# Fitting a minibinder to the helices and strands of a PadR domain

The surface our binder covers has two parts. One is helical, with a glycine and a proline lying among charged side chains. The other is built from strands and loops rich in aromatic rings and lysines. Both belong to our target, the transcription regulator PadR N-terminal domain-containing protein from the Asgard group.

Here is the target: MTSKADKEYDRWSKEVKRGAVTLAILALLERETAYGYEVVKRLEDMTSFLALEQGTVYPLLRRLEKRGLLVSEWNYEDKTKPKKYYRITDEGTDALAMMNKTWAELSKEMNTILFGDDQK

And here is our starting minibinder, 74 residues long: MTEEELREILDELNALADRLINVEGKSADEVVEIVVEKKLNGHIKGVKLSDEMKGMIADFQQLLMYKLMLAAAQ

Here is the predicted structure of the unmutated complex.
């Protein structure tokens, strides 16, 4: 039996994860070009909350590319297993910078809301 | 889930993708939604996957994206 609290947590966590995953993917790809498997692997190694379900990474990368935040290139070294590599664009870097600033500010503000003021 | 069970699922999804692309003429967005977002995720959501299984899924998705690129070039 699933409580109302469980349902609300599930809804809230999905919304948080959706926004945070985009920020994380852009940050990872700003550092290094990668293909989808590598993105999932790196994210899993750094966070349990933002770990992607294995079937969500490529639709997400595809959407980011359509929005102009990523570009991709096919690597054909193994012609039986071509790999699509992604890197961040200038627009993606600009978006990431704005997201980083907001994340930093929001994190401080939320800590105050959740846990109270230190001195003021 | 076993590797053999996953292989069977991915084989079925490859066949579905081929049908959607080559017979029904679905757009790339439609194929990704049906095959990956609905079908693949439906099978693997909440399932603990070995590193080998994760690689199998990654290979499947790379091949699907490649098929979609080839179809768009026609």
């Amino acid at each position: 039996m699933t409580s109302k609290a469980d349902k609300e947590y599930d809804r809230w966590s999905k919304e948080v994860k959706r926004g945070a995953v985009t920020l994380a993917i852009l940050a990872l790809l700003e550092r290094e070009t990668a293909y989808g498997y590598e993105v999932v692997k790196r994210l899993e190694d750094m966070t349990s909350f933002l770990a992607l379900e294995q079937g969500t990474v490529y639709p997400l990368l595809r959407r980011l590319e359509k929005r102009g935040l990523l570009v991709s290139e096919w690597n054909y070294e193994d012609k039986t297993k071509p790999k699509k590599y992604y890197r961040i664009t200038d627009e993606g870097t600009d978006a990431l910078a704005m997201m980083n600033k907001t994340w930093a500010e929001l994190s401080k503000e939320m800590n105050t809301i959740l846990f109270g003021d230190d001195q003021k | 889930m076993t590797e053999e069970e996953l292989r069977e699922i991915l084989d079925e999804l490859n066949a579905l993708a081929d049908r959607l692309i080559n017979v029904e003429g679905k757009s790339a967005d439609e194929v990704v939604e049906i095959v990956v977002e609905k079908k693949l995720n439906g099978h693997i959501k909440g399932v603990k996957l070995s590193d080998e299984m994760k690689g199998m899924i990654a290979d499947f998705q790379q091949l699907l994206m490649y098929k979609l690129m080839l179809a768009a070039a026609q």

Every structure we discuss is a computational estimate rather than a measurement, as is every gain, loss or tie. Each round makes its substitutions in the best design so far and is judged against it, and only improvements are carried forward.

## Along the binder's second and third helices

We begin with N41Q, on binder helix 2, and predicted binding is about the same. The asparagine rests against target G55 and hydrogen-bonds to its backbone. Glutamine, one carbon longer, bonds to target E53 instead and touches T56. One polar contact seems to stand in for another, and we keep N41.

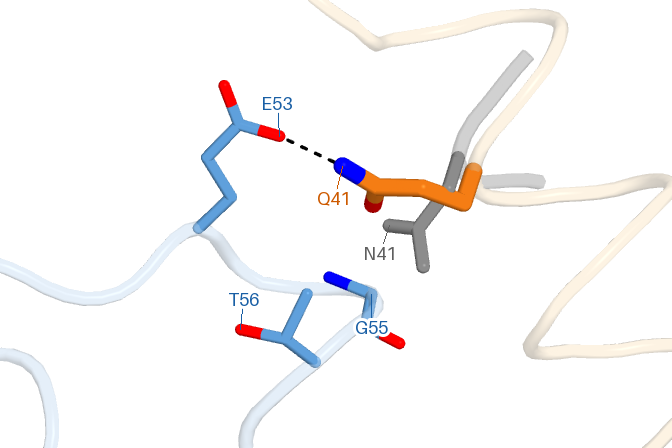
Binder substitution N41Q beside target E53, G55 and T56, with the old side chain gray, the new one orange and target residues blue. Only one of the repeated predictions is pictured each time, with dashes for its possible hydrogen bonds; the text follows the consensus of the predictions, so the two can differ.

Round two puts D29K on the same helix, and the design is predicted to bind far worse. The aspartate forms salt bridges with target R62 and K66. The lysine variant cannot be placed reliably, but a positive charge facing those basic residues would plausibly turn attraction into repulsion.

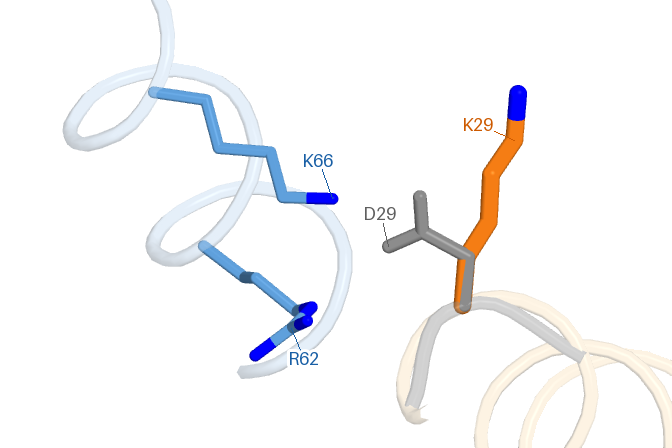
D29K laid onto the earlier design's pose, with target R62 and K66.

On helix 3 comes D51W, which the calculation disfavors. The aspartate pairs with target K41, whereas tryptophan lies against K41 and Y37. The new ring contacts apparently do not make up for exchanging a small charged group for a bulky one.

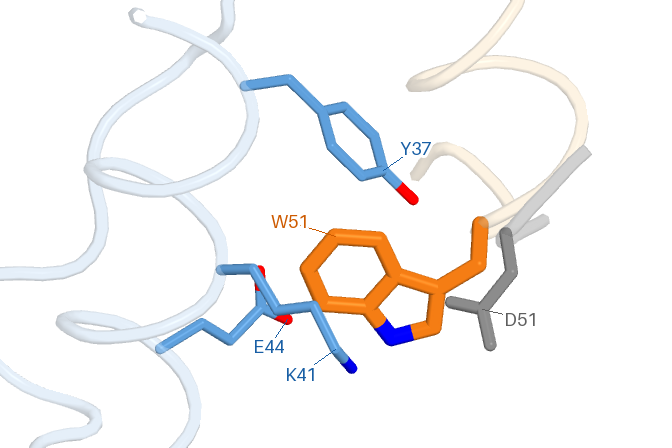
D51W with target Y37, K41 and E44.

Farther along that helix, M65W is predicted to impair binding severely. The methionine fits against target Y58 and W74, and with tryptophan there is no dependable arrangement to inspect. Perhaps a flexible chain can settle among these aromatics where a rigid double ring cannot.

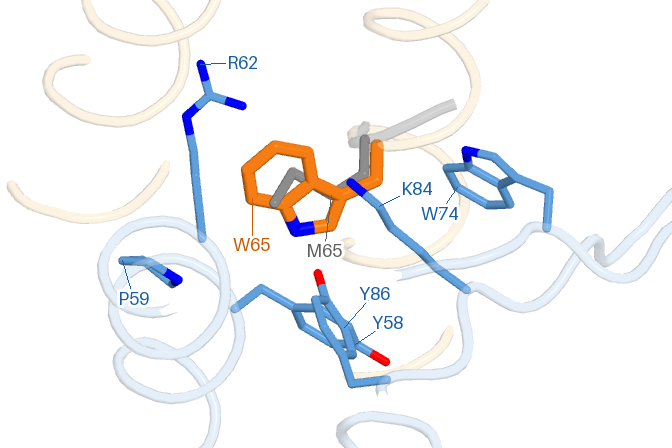
M65W among target Y58, P59, R62, W74, K84 and Y86.

Back on helix 2, V36Y is expected to give a weaker binder. Valine makes a compact nonpolar contact with target P59. The tyrosine variant's placement is uncertain, so crowding is only a reasonable guess. Our starting sequence remains the best design so far.

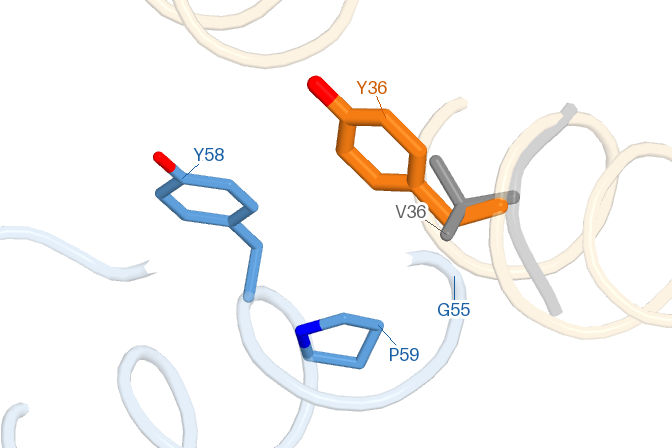
V36Y near target G55, Y58 and P59.

## The target's aromatic rings and neighboring loop

Round six changes helix 3 with Q61W+Y66M, and the pair is predicted to bind better. Binder Q61 hydrogen-bonds to the backbone of target Q54, while W61 spreads across target Y58, P59 and R62. Binder Y66 touches target W74, Y76 and P82, and of these M66 retains only W74 in this model.

Elsewhere, binder N41 gains a hydrogen bond to target T56, binder K54 meets target Y37, and binder M65 leaves target Y58. A broad indole suits a patch made of tyrosine, proline and arginine, but we cannot credit either substitution alone. Both go forward.

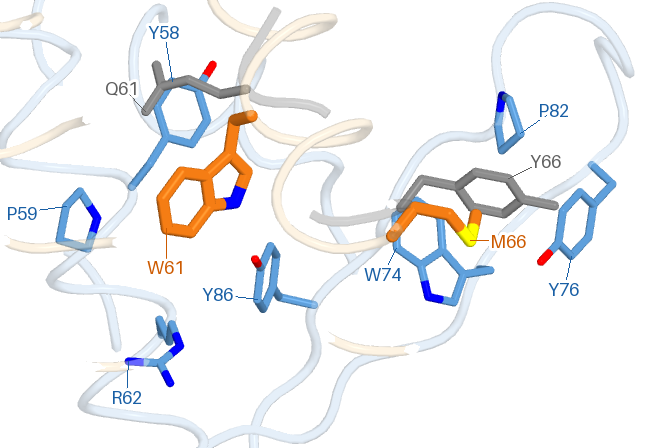
Q61W+Y66M with target Y58, P59, R62, W74, Y76, P82 and Y86.

Next is D59E, also on helix 3, which leaves predicted binding essentially unchanged. Either acid forms a salt bridge with target K81, although glutamate gives up the close packing against it. This site appears to tolerate some extra length when the charge is preserved. D59 stays.

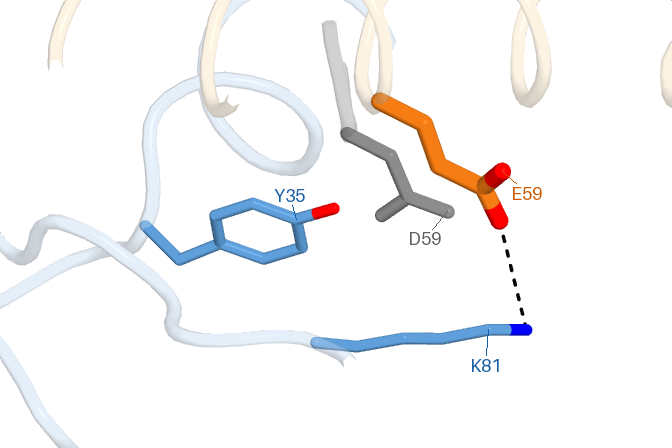
D59E beside target Y35 and K81.

## The binder's first helix

With N22R, on helix 1, the calculation has no real preference. Neither asparagine nor arginine makes a lasting contact with the target, which fits the neutral result, and we retain N22.

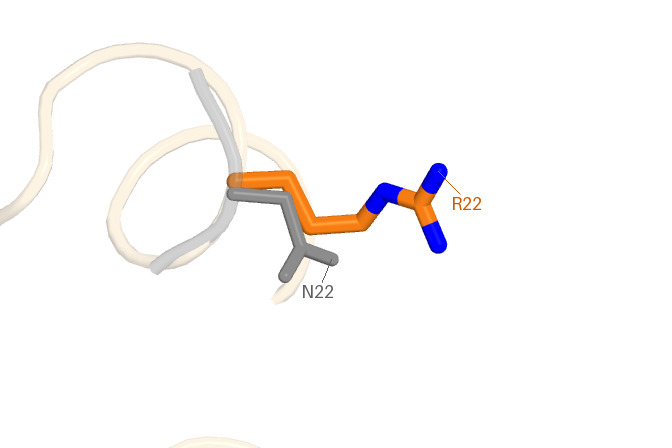
N22R, with no target residue close enough to be drawn.

On the same helix, D11E is superior by the score. Here too, neither side chain is in steady contact with the target, so the contacts do not explain the result. Glutamate generally suits a helix better than aspartate and might steady the binder's fold, though that is conjecture. E11 joins W61 and M66 in the best design so far.

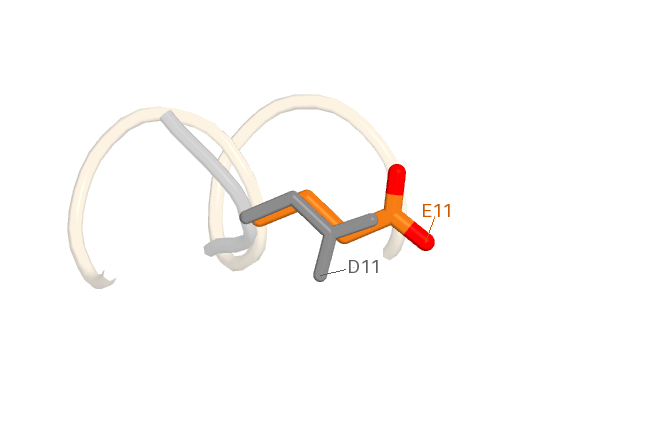
D11E, with no target residue within drawing range.

## Across the target's helical face

Round ten is K54H, on helix 3, and it is predicted to bind much worse. The binder's lysine lies along target Y37 and Q54 and forms a salt bridge with target E44. Histidine still touches Y37 and Q54 and hydrogen-bonds to the latter, but the bridge is gone. A shorter, mostly neutral side chain probably serves E44 poorly, and a salt bridge gained between binder D51 and target K41 does not rescue the design.

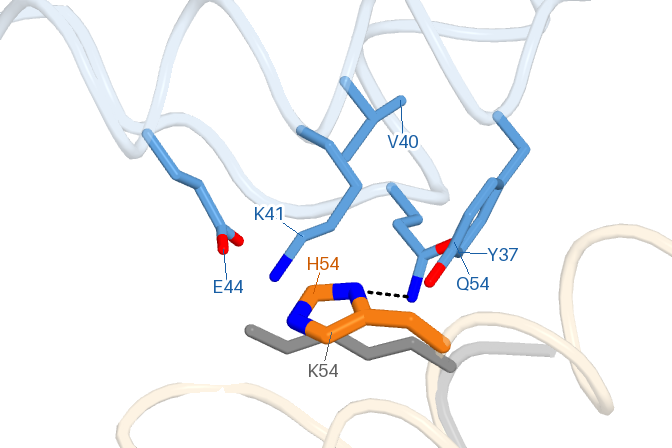
K54H with target Y37, V40, K41, E44 and Q54.

Now take W61Q+M66Y, which restores the starting residues at these helix 3 positions and is strongly disfavored by the calculation. Binder Q61 returns to the backbone of target Q54, giving up the tryptophan's coverage of Y58, P59 and R62. Binder M66 by now touches target W74 and P82, and tyrosine adds Y76.

Binder V32 and M65 pick up target Y58, but binder V36 loses target G55, and hydrogen bonds from binder N41 to target T56 and from binder K54 to target Q54 disappear. This supports round six, again for the pair as a whole, so W61 and M66 stay.

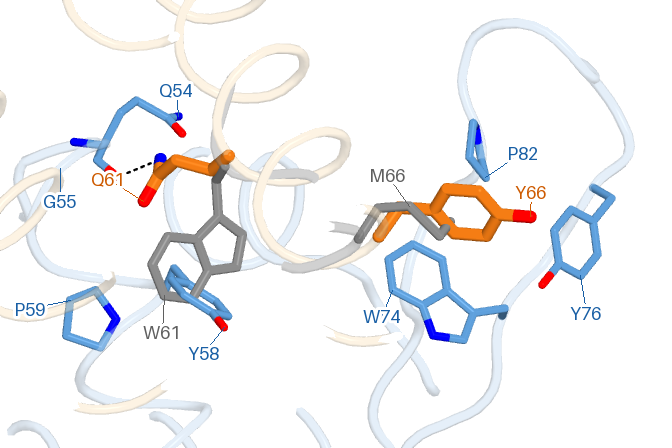
W61Q+M66Y with target Q54, G55, Y58, P59, W74, Y76 and P82.

Over on helix 2, E37I is expected to make a far weaker binder. Isoleucine keeps the glutamate's contact with target P59 but cannot reproduce its salt bridge to target R63. The hydrogen bonds from binder N41 to target T56 and binder K54 to target Q54 also go. The charge seems to matter here, possibly helping to seat the rest of the interface.

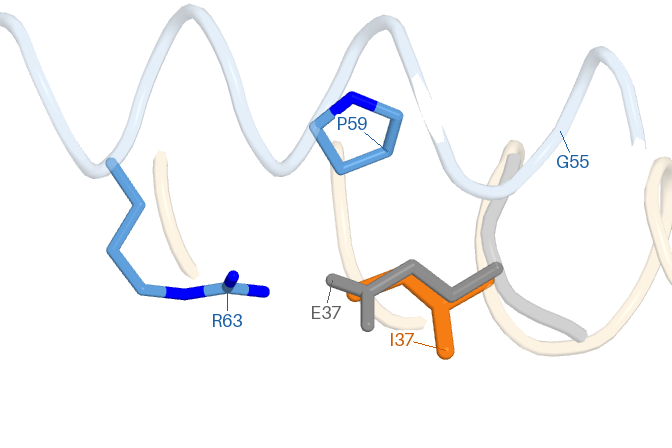
E37I near target G55, P59 and R63.

Round thirteen revisits helix 2 with D29Y, and the result is markedly inferior by the score. Tyrosine has no negative charge to offer target R62 and K66, and the model yields no trustworthy placement. Since a neutral ring and a positive lysine both fare badly, losing the aspartate's salt bridges is the simplest shared explanation, though both replacements are also larger.

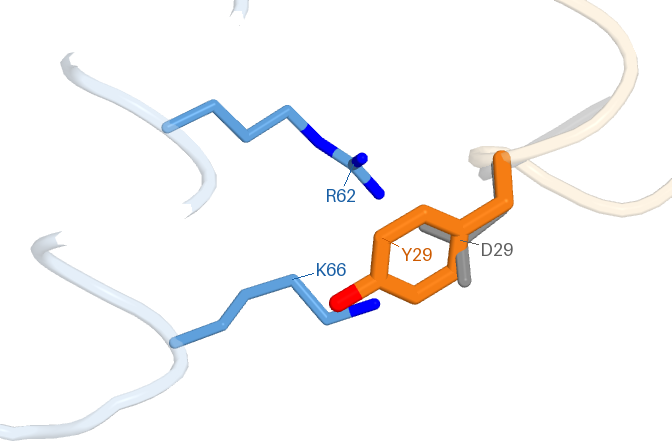
D29Y laid onto the earlier design's pose, with target R62 and K66.

The helix 3 pair D51L+K54Y is predicted to impair binding. At this stage binder D51 only grazes target Y37, and leucine merely brushes Y37 and K41. The new tyrosine lies across target Y37, V40, K41, E44 and Q54, replacing the lysine's salt bridge to E44 with a hydrogen bond. Notice that broader contact need not mean a better design. The missing charge would fit what we saw with histidine, but the leucine may contribute too.

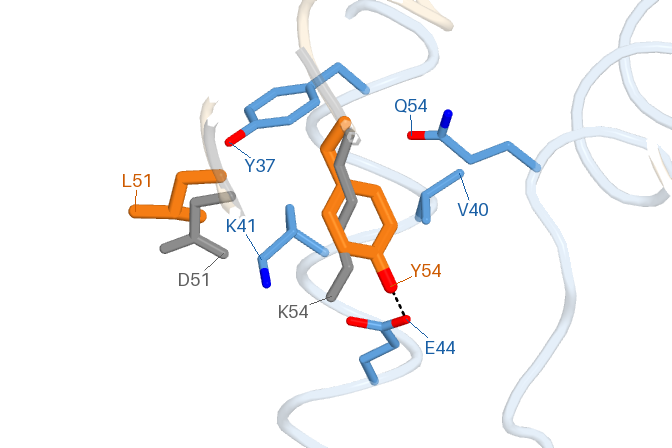
D51L+K54Y with target Y37, V40, K41, E44 and Q54.

## Where helix 3 meets the target's strands

We turn to Q62M, which is predicted to bind worse. The binder's glutamine sits against target Y35 and W74 and hydrogen-bonds to the backbone of K84. Methionine keeps those aromatic neighbors and touches target K83 and K84, but makes no such bond, suggesting that this site prefers a polar tip.

Other contacts shift as well. Binder N41 loses its bond to target G55 and meets E53, binder D59 loses its packing against target K81, and binder K45 approaches the similarly charged target K14.

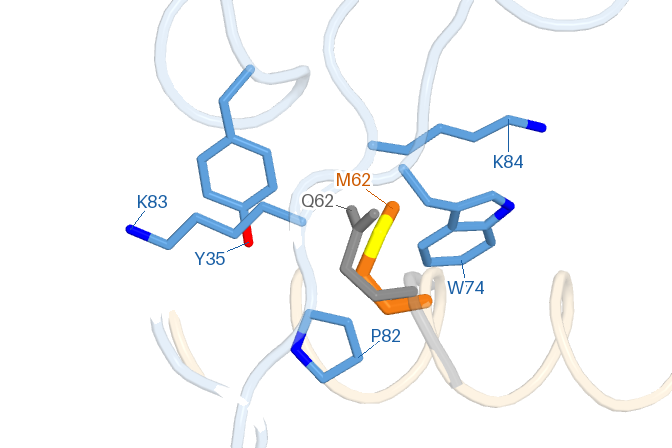
Q62M among target Y35, W74, P82, K83 and K84.

At the same position, Q62D is favored by the calculation. Aspartate gives up the glutamine's bond to the target K84 backbone, hydrogen-bonds to target Y35 and nestles against W74 and K83. Binder W61 also gains a hydrogen bond to target Y86. A short polar group appears to fit well, and its negative charge may suit the nearby lysines, although no salt bridge is seen. We keep D62.

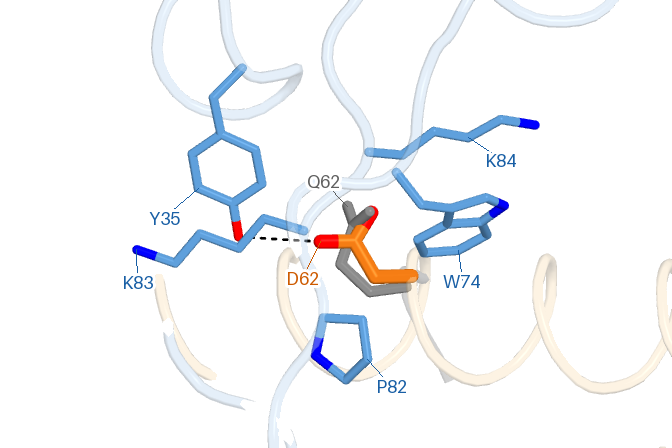
Q62D among target Y35, W74, P82, K83 and K84.

## The interface as a whole

The best design overall carries D11E+Q61W+Q62D+Y66M and is predicted to bind far better than the starting one, with a confidently modelled interface.

Its sequence is: MTEEELREILEELNALADRLINVEGKSADEVVEIVVEKKLNGHIKGVKLSDEMKGMIADFWDLLMMKLMLAAAQ

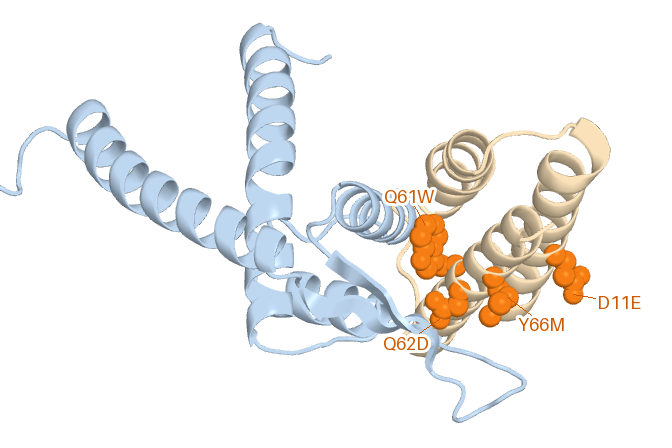
The whole final complex, with the target pale blue, the binder pale orange and side chains that differ from the start as orange spheres.

So what does this target want from a binder? The predictions favor complementary charges across its helices: an acid at binder position 29 for target R62 and K66, another at 37 for target R63, and a lysine at 54 for target E44. Either acid serves at binder position 59, facing target K81, and either amide serves at 41.

Among these polar anchors, they favor a compact valine at binder position 36 against target P59 and a flexible methionine at 65 beside target W74. Binder W61 and M66 are favored as a pair, with the ring covering target Y58, P59 and R62 and the methionine meeting W74 and P82. Binder position 62 does best with aspartate, bonded to target Y35, and glutamate at 11 is preferred for reasons the contacts do not reveal.

The predictions argue against removing the charges at binder positions 29, 37 and 54, putting large aromatic rings at 36, 51 or 65, and exchanging the polar group at 62 for methionine.